The target is a restriction endonuclease from Flavobacteriales: MIQTIENPETVKELLESIVTHLENRGYENIKADHPDYETPTKFIQQNDESELIPDVTARRNGSKYYFEIAQKTDKKDELVSKWKLLATMAHIKNSQFKVFVPHGSMQFTRRILKQNNIDAGVVSI

The starting binder is a nanobody, numbered sequentially along its chain: EVQLVESGGGLVQPGGSLRLSCAASGRTFSGNVMGWYRQAPGKGRELVAGITESGRGFGYADSVKGRFTISRDNAKNTLYLQMNSLRPEDTAVYYCAFITFLFTEEHIYIDTYWGQGTLVTVSS

Here is the predicted structure of the unmutated complex.
């Protein structure tokens, strides 16, 4: 999702806002799929060796949380598969999957989550 | 190294019910997820329902909500799908899936095991 944002300076500002939001709420060990941050742990699908990297991960109270940044995309099937995986992993870890939604992406995000029954928190940014 | 055998498919009239079973054997994995997928002729394989090992995490495709119920019996390593109020569009080969996660120091590996499928036909 981060890689679908066209303006590099906008991506950096968005991540800084997200990191600040998380730090203010007690999250630690924040990682992001961006060169300025430590890379989150990758998921590797054995059947085709494809890699899935969460946009952001963080820890709070000993639990690992998964976060994604919502952006409109024509690759909806890939997005849905990734978000379902992260929501499932959050459930296994007794934590939450949350989606940060930039201006203009809320309707897209709500539609994806509802139509695919993805258990996710939504955070406007 | 995990074998999955589905059963319970068949021919049923619209409005009828079927109960699918999937017996898993081989290596036992904790922290797994099981699910039912289906593939109608000329279409891709789609998720129907999934359930975590604990049974507390579960979900359904919108097209089957309120009509289908997923459950599992971990003592028997068996996954179930109760299908009620069946419609012609439910006609498909139904596949059981067993999804494992291997946590290493560097990565999380995902492996998926599939059954051979069981045919469900909903027709007058």
């Amino acid at each position: 999702m981060i890689q679908t944002i066209e303006n590099p300076e906008t991506v950096k500002e968005l991540l800084e806002s997200i990191v600040t939001h998380l730090e203010n709420r007690g999250y630690e060990n924040i990682k992001a799929d961006h060169p300025d941050y430590e890379t989150p742990t990758k998921f590797i699908q054995q059947n085709d060796e494809s890699e899935l990297i969460p946009d952001v991960t963080a820890r709070r109270n000993g639990s690992k949380y998964y976060f994604e940044i919502a952006q409109k995309t024509d690759k909806k099937d890939e997005l849905v598969s990734k978000w379902k995986l992260l929501a499932t992993m959050a459930h296994i870890k007794n934590s939450q999957f949350k989606v940060f939604v930039p201006h203009g992406s809320m309707q897209f995000t709500r539609r994806i989550l509802k139509q695919n029954n993805i258990d996710a928190g939504v955070v406007s940014i | 190294e995990v074998q999955l055998v589905e059963s319970g498919g068949g021919l049923v009239q619209p409005g009828g019910s079927l109960r699918l079973s999937c017996a898993a054997s081989g290596r036992t994995f904790s922290g797994n997820v099981m699910g039912w997928y289906r593939q109608a002729p000329g279409k891709g394989r789609e998720l129907v329902a999934g359930i975590t090992e604990s049974g507390r995490g579960f979900g359904y495709a919108d097209s089957v909500k309120g009509r289908f119920t997923i459950s599992r019996d971990n003592a028997k390593n068996t996954l179930y799908l109760q299908m009620n109020s069946l419609r012609p569009e439910d006609t498909a080969v139904y596949y059981c899936a067993f999804i494992t996660f291997l946590f290493t120091e560097e990565h999380i590996y995902i492996d998926t095991y599939w059954g051979q499928g069981t045919l469900v036909t909903v027709s007058s």

Every structure and binding effect described here is computed rather than measured.

## Variant 1

Consider the binder edits V33M and D111G. Do they raise, lower, or preserve predicted binding?

Result: They lower it sharply. Binder V33, in CDR1, only grazes T88 and I92 on a target helix, while D111, in CDR3, rests against target Q46. The variant has no reliably modelled position on the target. Methionine may crowd the helix, or glycine may loosen CDR3, but the two effects cannot be separated.

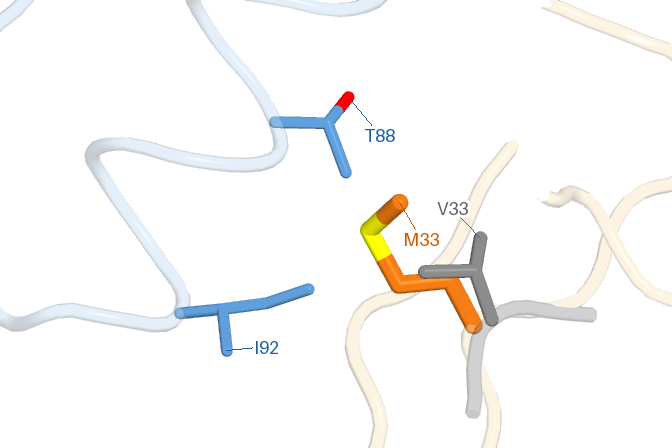
V33M laid onto the earlier pose, with the old side chain gray, the new one orange, and target T88 and I92 blue. These views use one predicted model apiece and draw its polar contacts as dashes; some don't hold up in repeat predictions, and the text doesn't count them.

## Variant 2

What happens to binding when the starting binder carries H107E and I110V?

Result: Binding is predicted to deteriorate greatly. In CDR3, H107 lies against target K42 and I44. Binder I110 touches target F43, Q45 and L85, and its backbone hydrogen-bonds to those of I44 and Q46. Glutamate might seem a good partner for the target's lysine, yet no dependable complex emerges, and the old contacts do not explain why.

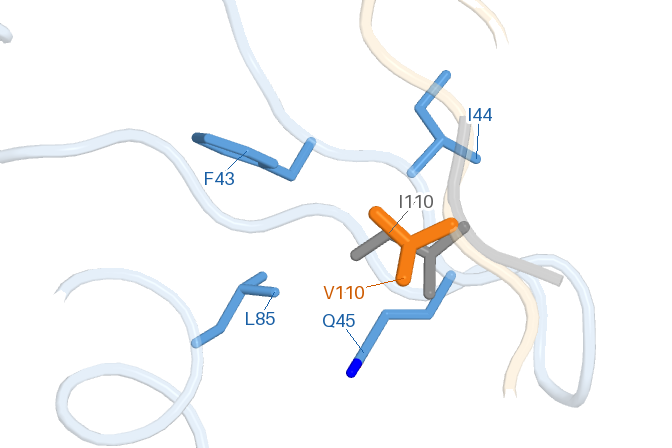
I110V beside target F43, I44, Q45 and L85.

## Variant 3

Is predicted binding diminished when the starting binder takes H107D and Y109V?

Result: Yes, it is diminished. The edits remove two rings that meet target I44, with binder H107 also reaching target K42 and binder Y109 reaching target Q46. The variant's placement is uncertain, but its shorter side chains may cover this target strand less well. The starting binder remains the best design so far.

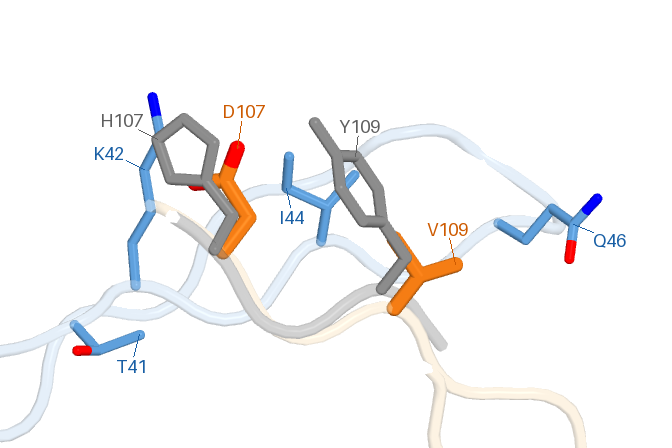
H107D and Y109V with target T41, K42, I44 and Q46.

## Variant 4

How does predicted affinity change with T52A and I110V?

Result: Predicted affinity rises, and both edits are carried forward. In CDR2, alanine gives up the contact T52 makes with target H91. Binder V110 loses target Q45 but keeps F43, L85 and the backbone bonds. Elsewhere, binder G59 gains a backbone hydrogen bond to target N117 and binder F101 reaches target T88, so smaller side chains may let the binder settle differently. Since I110V also appears in variant 2, suspicion there shifts to H107E or to that pairing.

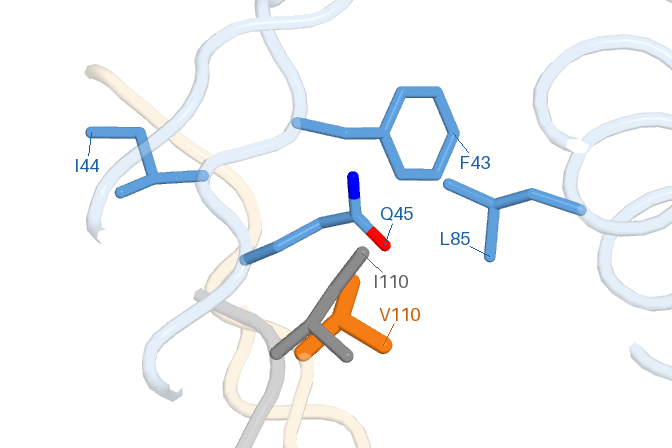
I110V among target F43, I44, Q45 and L85.

## Variant 5

Consider adding A52D and I108V to the best design so far. Do they raise, lower, or preserve predicted binding?

Result: They raise it, and both are kept. Where A52 has no lasting contact, D52 touches and hydrogen-bonds to target H91, plausibly because a carboxylate readily accepts a bond from histidine. Binder V108 lets go of target T41 but retains F43 and its backbone pairing with K42 and I44. Binder Y60 gains a backbone hydrogen bond to target N117, while binder R45 loses one to target K84. Neither edit can be credited alone.

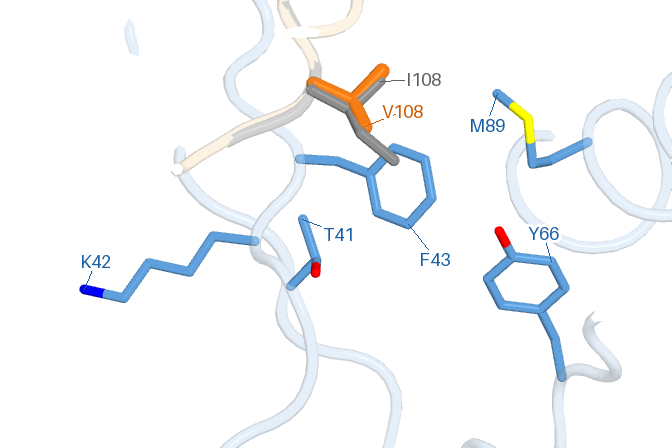
I108V with target T41, K42, F43, Y66 and M89.

## Variant 6

What happens to binding when the binder also carries G57T and H107N?

Result: Binding is predicted to improve, and both edits join the best design so far. Binder T57 just brushes target H91, where glycine has no steady partner. Binder N107 meets target K42 and I44, as histidine does. The benefit may be indirect: framework residues R45 and L47 gain backbone hydrogen bonds to target K84 and N117, respectively, although binder Y60 loses its bond to N117.

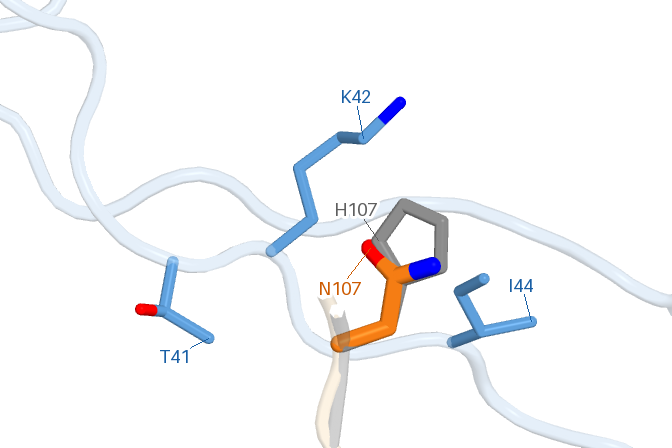
H107N near target T41, K42 and I44.

## Variant 7

Is predicted binding diminished in the variant with V33A and T112N?

Result: Yes, greatly. Binder V33 by now sits against both T88 and I92 of the target, and alanine reaches only I92. Binder N112 loses threonine's faint contact with target N47. The binder shifts, and its R45, L47 and R56 lose hydrogen bonds to target K84, N117 and H91, respectively. Valine's two methyl groups may help seat the binder on the helix.

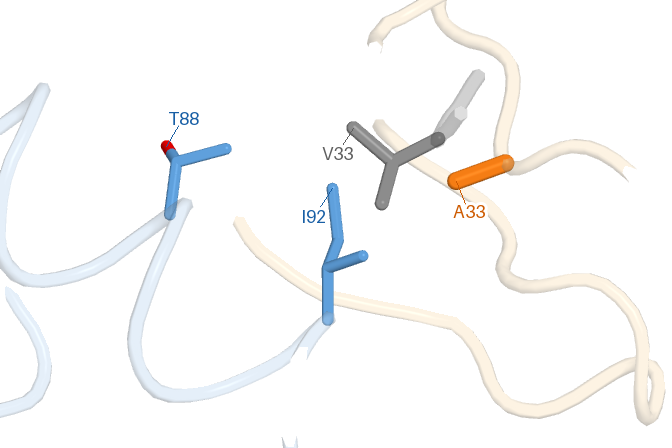
V33A opposite target T88 and I92.

## Variant 8

What change in predicted affinity follows from E53N and T112N?

Result: Predicted affinity falls. Binder position 53 has no stable target contact before or after, while N112 gains a backbone hydrogen bond to target Q46. Other gains include a salt bridge from binder E46 to target K84. However, binder R45, L47 and R56 lose the same bonds as in variant 7, which may outweigh the gains. Both variants contain T112N, so it may contribute to that disruption.

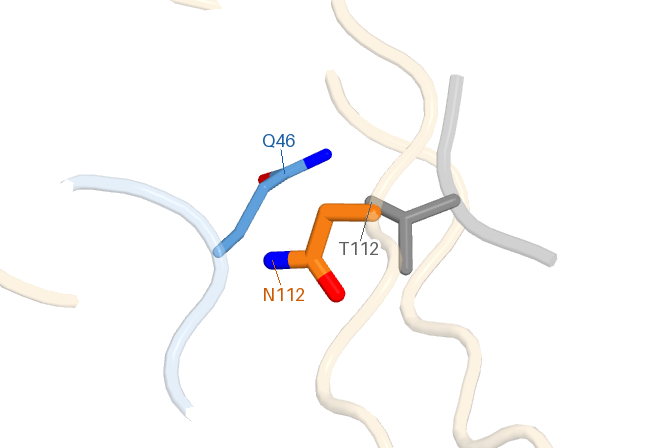
T112N beside target Q46, with the old binder laid onto the new pose.

## Variant 9

Consider F58T and V110I. Do they raise, lower, or preserve predicted binding?

Result: They lower it sharply. Binder F58 leans on target H91, and threonine cannot offer the same broad ring surface. Isoleucine restores a carbon where binder V110 already fits against target F43 and L85. With no trustworthy arrangement for the variant, lost ring contact and crowding both remain possible causes.

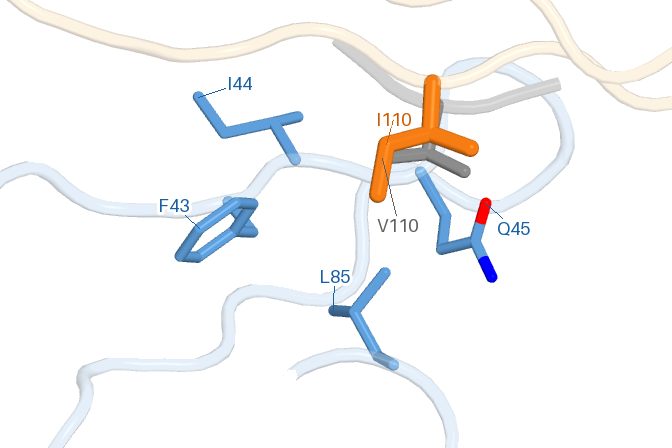
V110I beside target F43, I44, Q45 and L85.

## Variant 10

What happens to binding when the binder carries F103H and D111Y?

Result: Binding is expected to deteriorate greatly. Binder F103 lies against target M89 and K93, whose long side chains offer nonpolar surface that may suit histidine less well. Binder D111 touches and hydrogen-bonds to target Q46, a geometry that bulky tyrosine is unlikely to reproduce. The variant cannot be placed reliably, so these explanations rest on the old contacts.

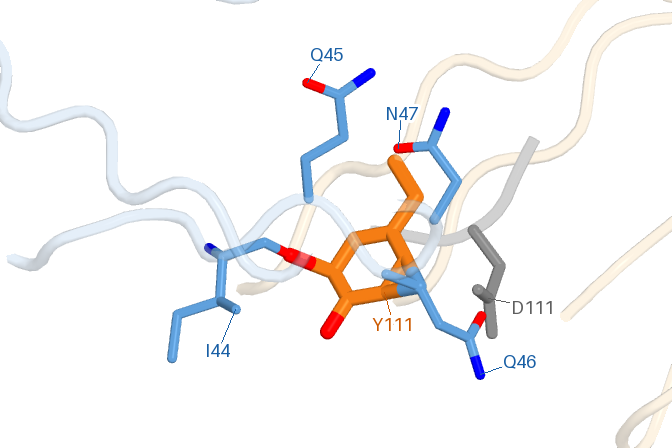
D111Y with target I44, Q45, Q46 and N47.

## Variant 11

Is predicted binding diminished in the variant with T57Y and F58Y?

Result: Yes, by a wide margin. Both CDR2 positions meet target H91, T57 lightly and F58 more fully. The edits add a large ring at one and a hydroxyl at the other, and no convincing complex results. Two neighboring tyrosines may be more than this part of the helix can accommodate.

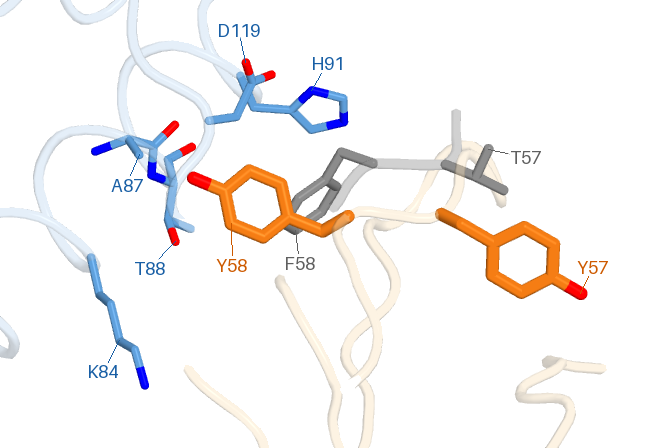
F58Y and T57Y with target K84, A87, T88, H91 and D119.

## Variant 12

How does predicted affinity respond to D52E and D111P?

Result: Predicted affinity falls steeply. Binder D52 and D111 hydrogen-bond to target H91 and Q46, respectively. Glutamate keeps the charge but carries it one carbon farther out, while proline removes the carboxylate and constrains the backbone. Either could spoil a hydrogen bond, though the variant's placement is too uncertain to tell.

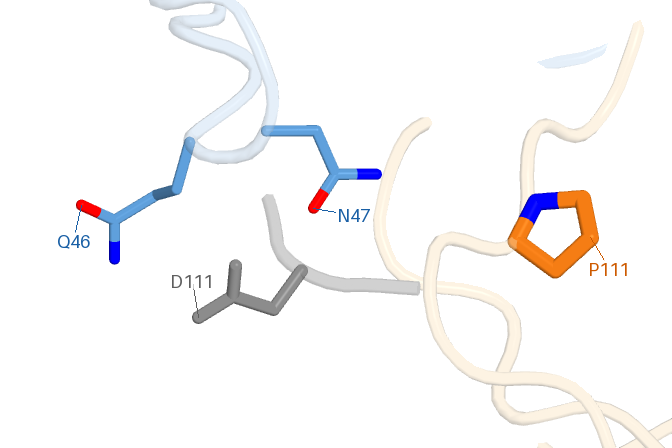
D111P laid onto the earlier pose, next to target Q46 and N47.

## Variant 13

Consider V33A and F58M. Do they raise, lower, or preserve predicted binding?

Result: They lower it greatly. Alanine trims the valine that touches target T88 and I92, and methionine replaces the rigid ring against target H91 with a flexible chain. No clear binding arrangement remains. Together with variant 7, this suggests that alanine is too small at binder position 33, although V33A is isolated in neither.

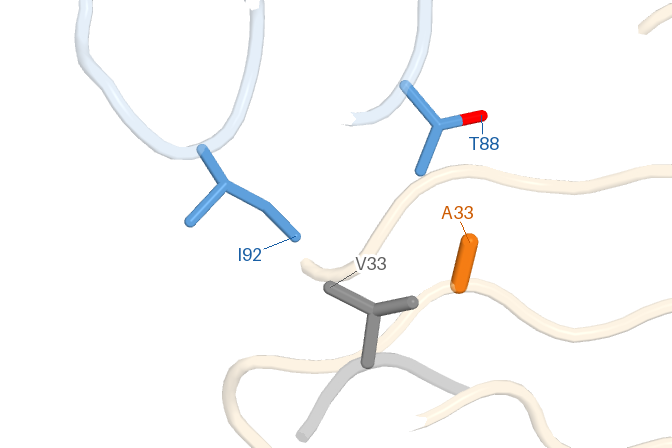
V33A near target T88 and I92.

## Variant 14

What happens to binding when the binder carries F58K and V108I?

Result: Modelled binding deteriorates sharply. Lysine puts a flexible, charged chain in place of the ring against target H91. Binder V108 touches target F43 and pairs with the backbone of K42 and I44, but the variant's own contacts cannot be assigned. Because earlier designs accommodate I108, F58K is the likelier cause.

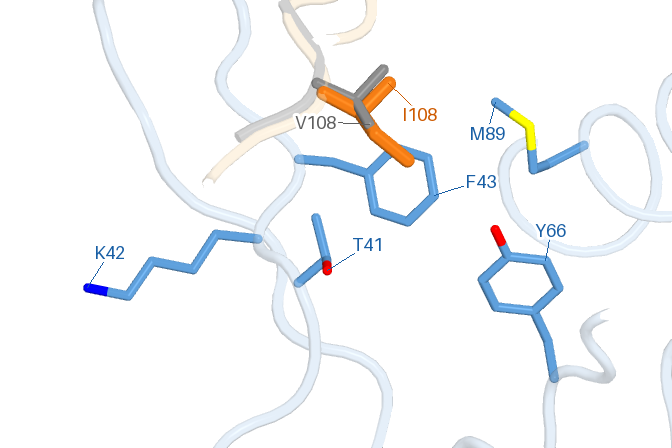
V108I with target T41, K42, F43, Y66 and M89.

## Variant 15

Is predicted binding diminished in the variant with D52T and N107K?

Result: Yes, it is diminished. Restoring threonine at binder position 52 removes the hydrogen bond to target H91, and binder R56 also stops resting on that histidine. Binder K107 keeps target I44 but loses K42, perhaps because the two lysines repel. Either loss could account for the decline.

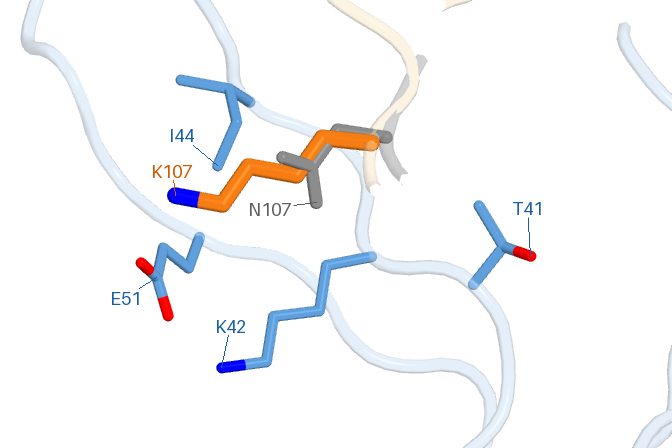
N107K beside target T41, K42, I44 and E51.

## Variant 16

What change in predicted affinity comes with R56G and G59E?

Result: Predicted affinity falls a long way. Binder R56 lies against target H91 and hydrogen-bonds to its backbone and to target N94, whereas glycine scarcely reaches H91. Binder E59 only skims target N117, losing the backbone bond that G59 makes. The framework bonds from R45 and L47 disappear too. CDR2 seems to benefit from arginine's reach, glycine's compactness, or both.

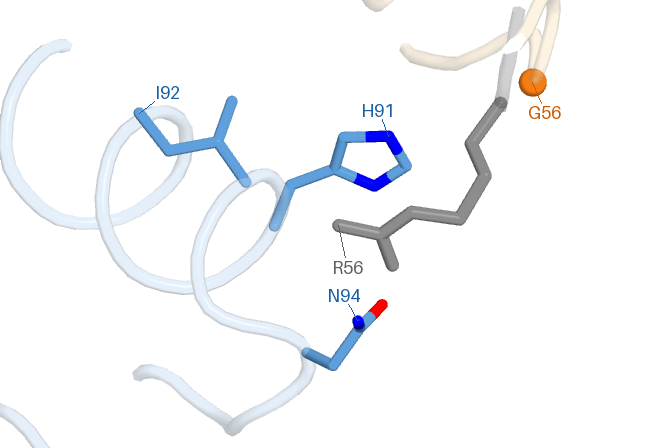
R56G with target H91, I92 and N94.

## Variant 17

Consider T57W and Y109H. Do they raise, lower, or preserve predicted binding?

Result: They lower it sharply. Despite its size, binder W57 finds no lasting contact to replace threonine's light touch on target H91. Binder H109 keeps tyrosine's partners, target I44 and Q46. Elsewhere, binder R45 and L47 lose their backbone bonds and R56 no longer rests on target H91. Tryptophan may unsettle CDR2, in keeping with variant 11, but a cost from the more polar H109 is also possible.

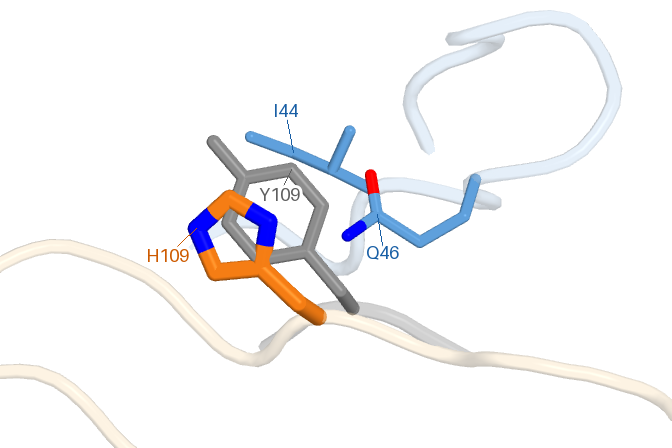
Y109H against target I44 and Q46.

## Variant 18

What happens to binding when the best design so far, still variant 6, carries F101Y and Y109L?

Result: Binding is predicted to improve, and both edits are kept. Binder Y101 holds target M89 and I92 but gives up L85 and T88, while binder L109 holds target I44 and gives up Q46. Framework Y37 now meets target K84, binder F103 reaches target I92, and binder D111 moves its hydrogen bond to the backbone of target Q46. Since both edited residues lose partners, the gain may come from these surrounding adjustments.

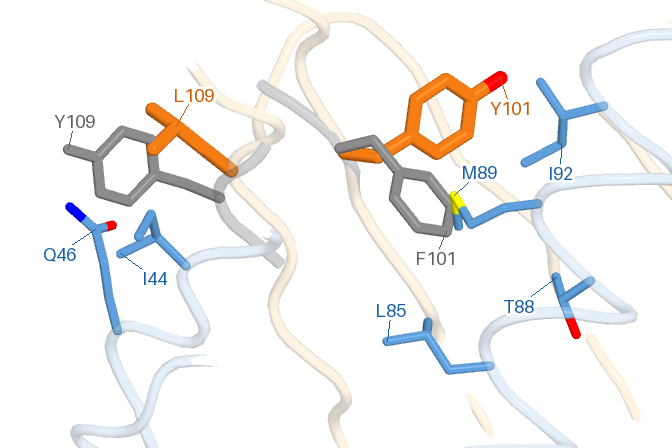
F101Y and Y109L with target I44, Q46, L85, T88, M89 and I92.

## What this target wants

The best design overall is variant 18, which is predicted to bind far better than the start. It differs by T52D, G57T, F101Y, H107N, I108V, Y109L and I110V.

Its sequence is: EVQLVESGGGLVQPGGSLRLSCAASGRTFSGNVMGWYRQAPGKGRELVAGIDESGRTFGYADSVKGRFTISRDNAKNTLYLQMNSLRPEDTAVYYCAFITYLFTEENVLVDTYWGQGTLVTVSS

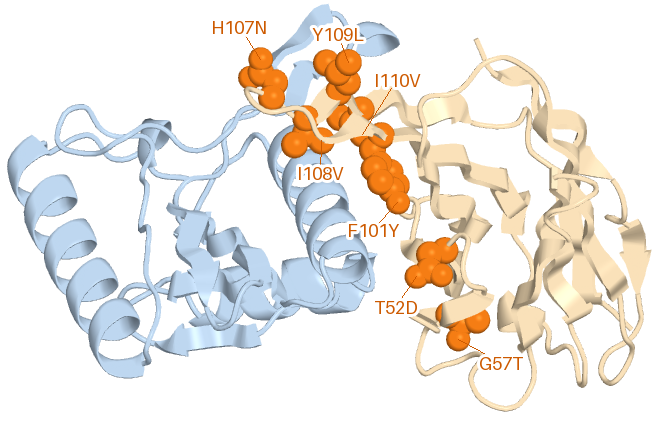
The whole final complex, with the target pale blue, the binder pale orange, and side chains that differ from the start as orange spheres.

The predictions favor a CDR3 that pairs backbone to backbone with target K42 and I44 and covers the strand with modest nonpolar side chains. Binder V108 and V110 meet target F43, and binder L109 meets target I44. Flanking them are a neutral asparagine at binder position 107 and an aspartate at 111 that hydrogen-bonds to the backbone of target Q46 and N47.

Along the target helix from T88 to K93, they favor valine at binder position 33 and aromatic rings at 101 and 103. Around target H91, they favor a short acid at binder position 52, arginine at 56 and phenylalanine at 58. Backbone bonds from binder R45, L47 and G59 to target K84 and N117 complete the modelled interface.

Because the edits come in pairs, warnings about single positions are inferences. The predictions argue against a charged residue at binder position 107, large rings at 57, resizing V33, asparagine at 112, and replacing D52, R56, F58, G59, F103 or D111.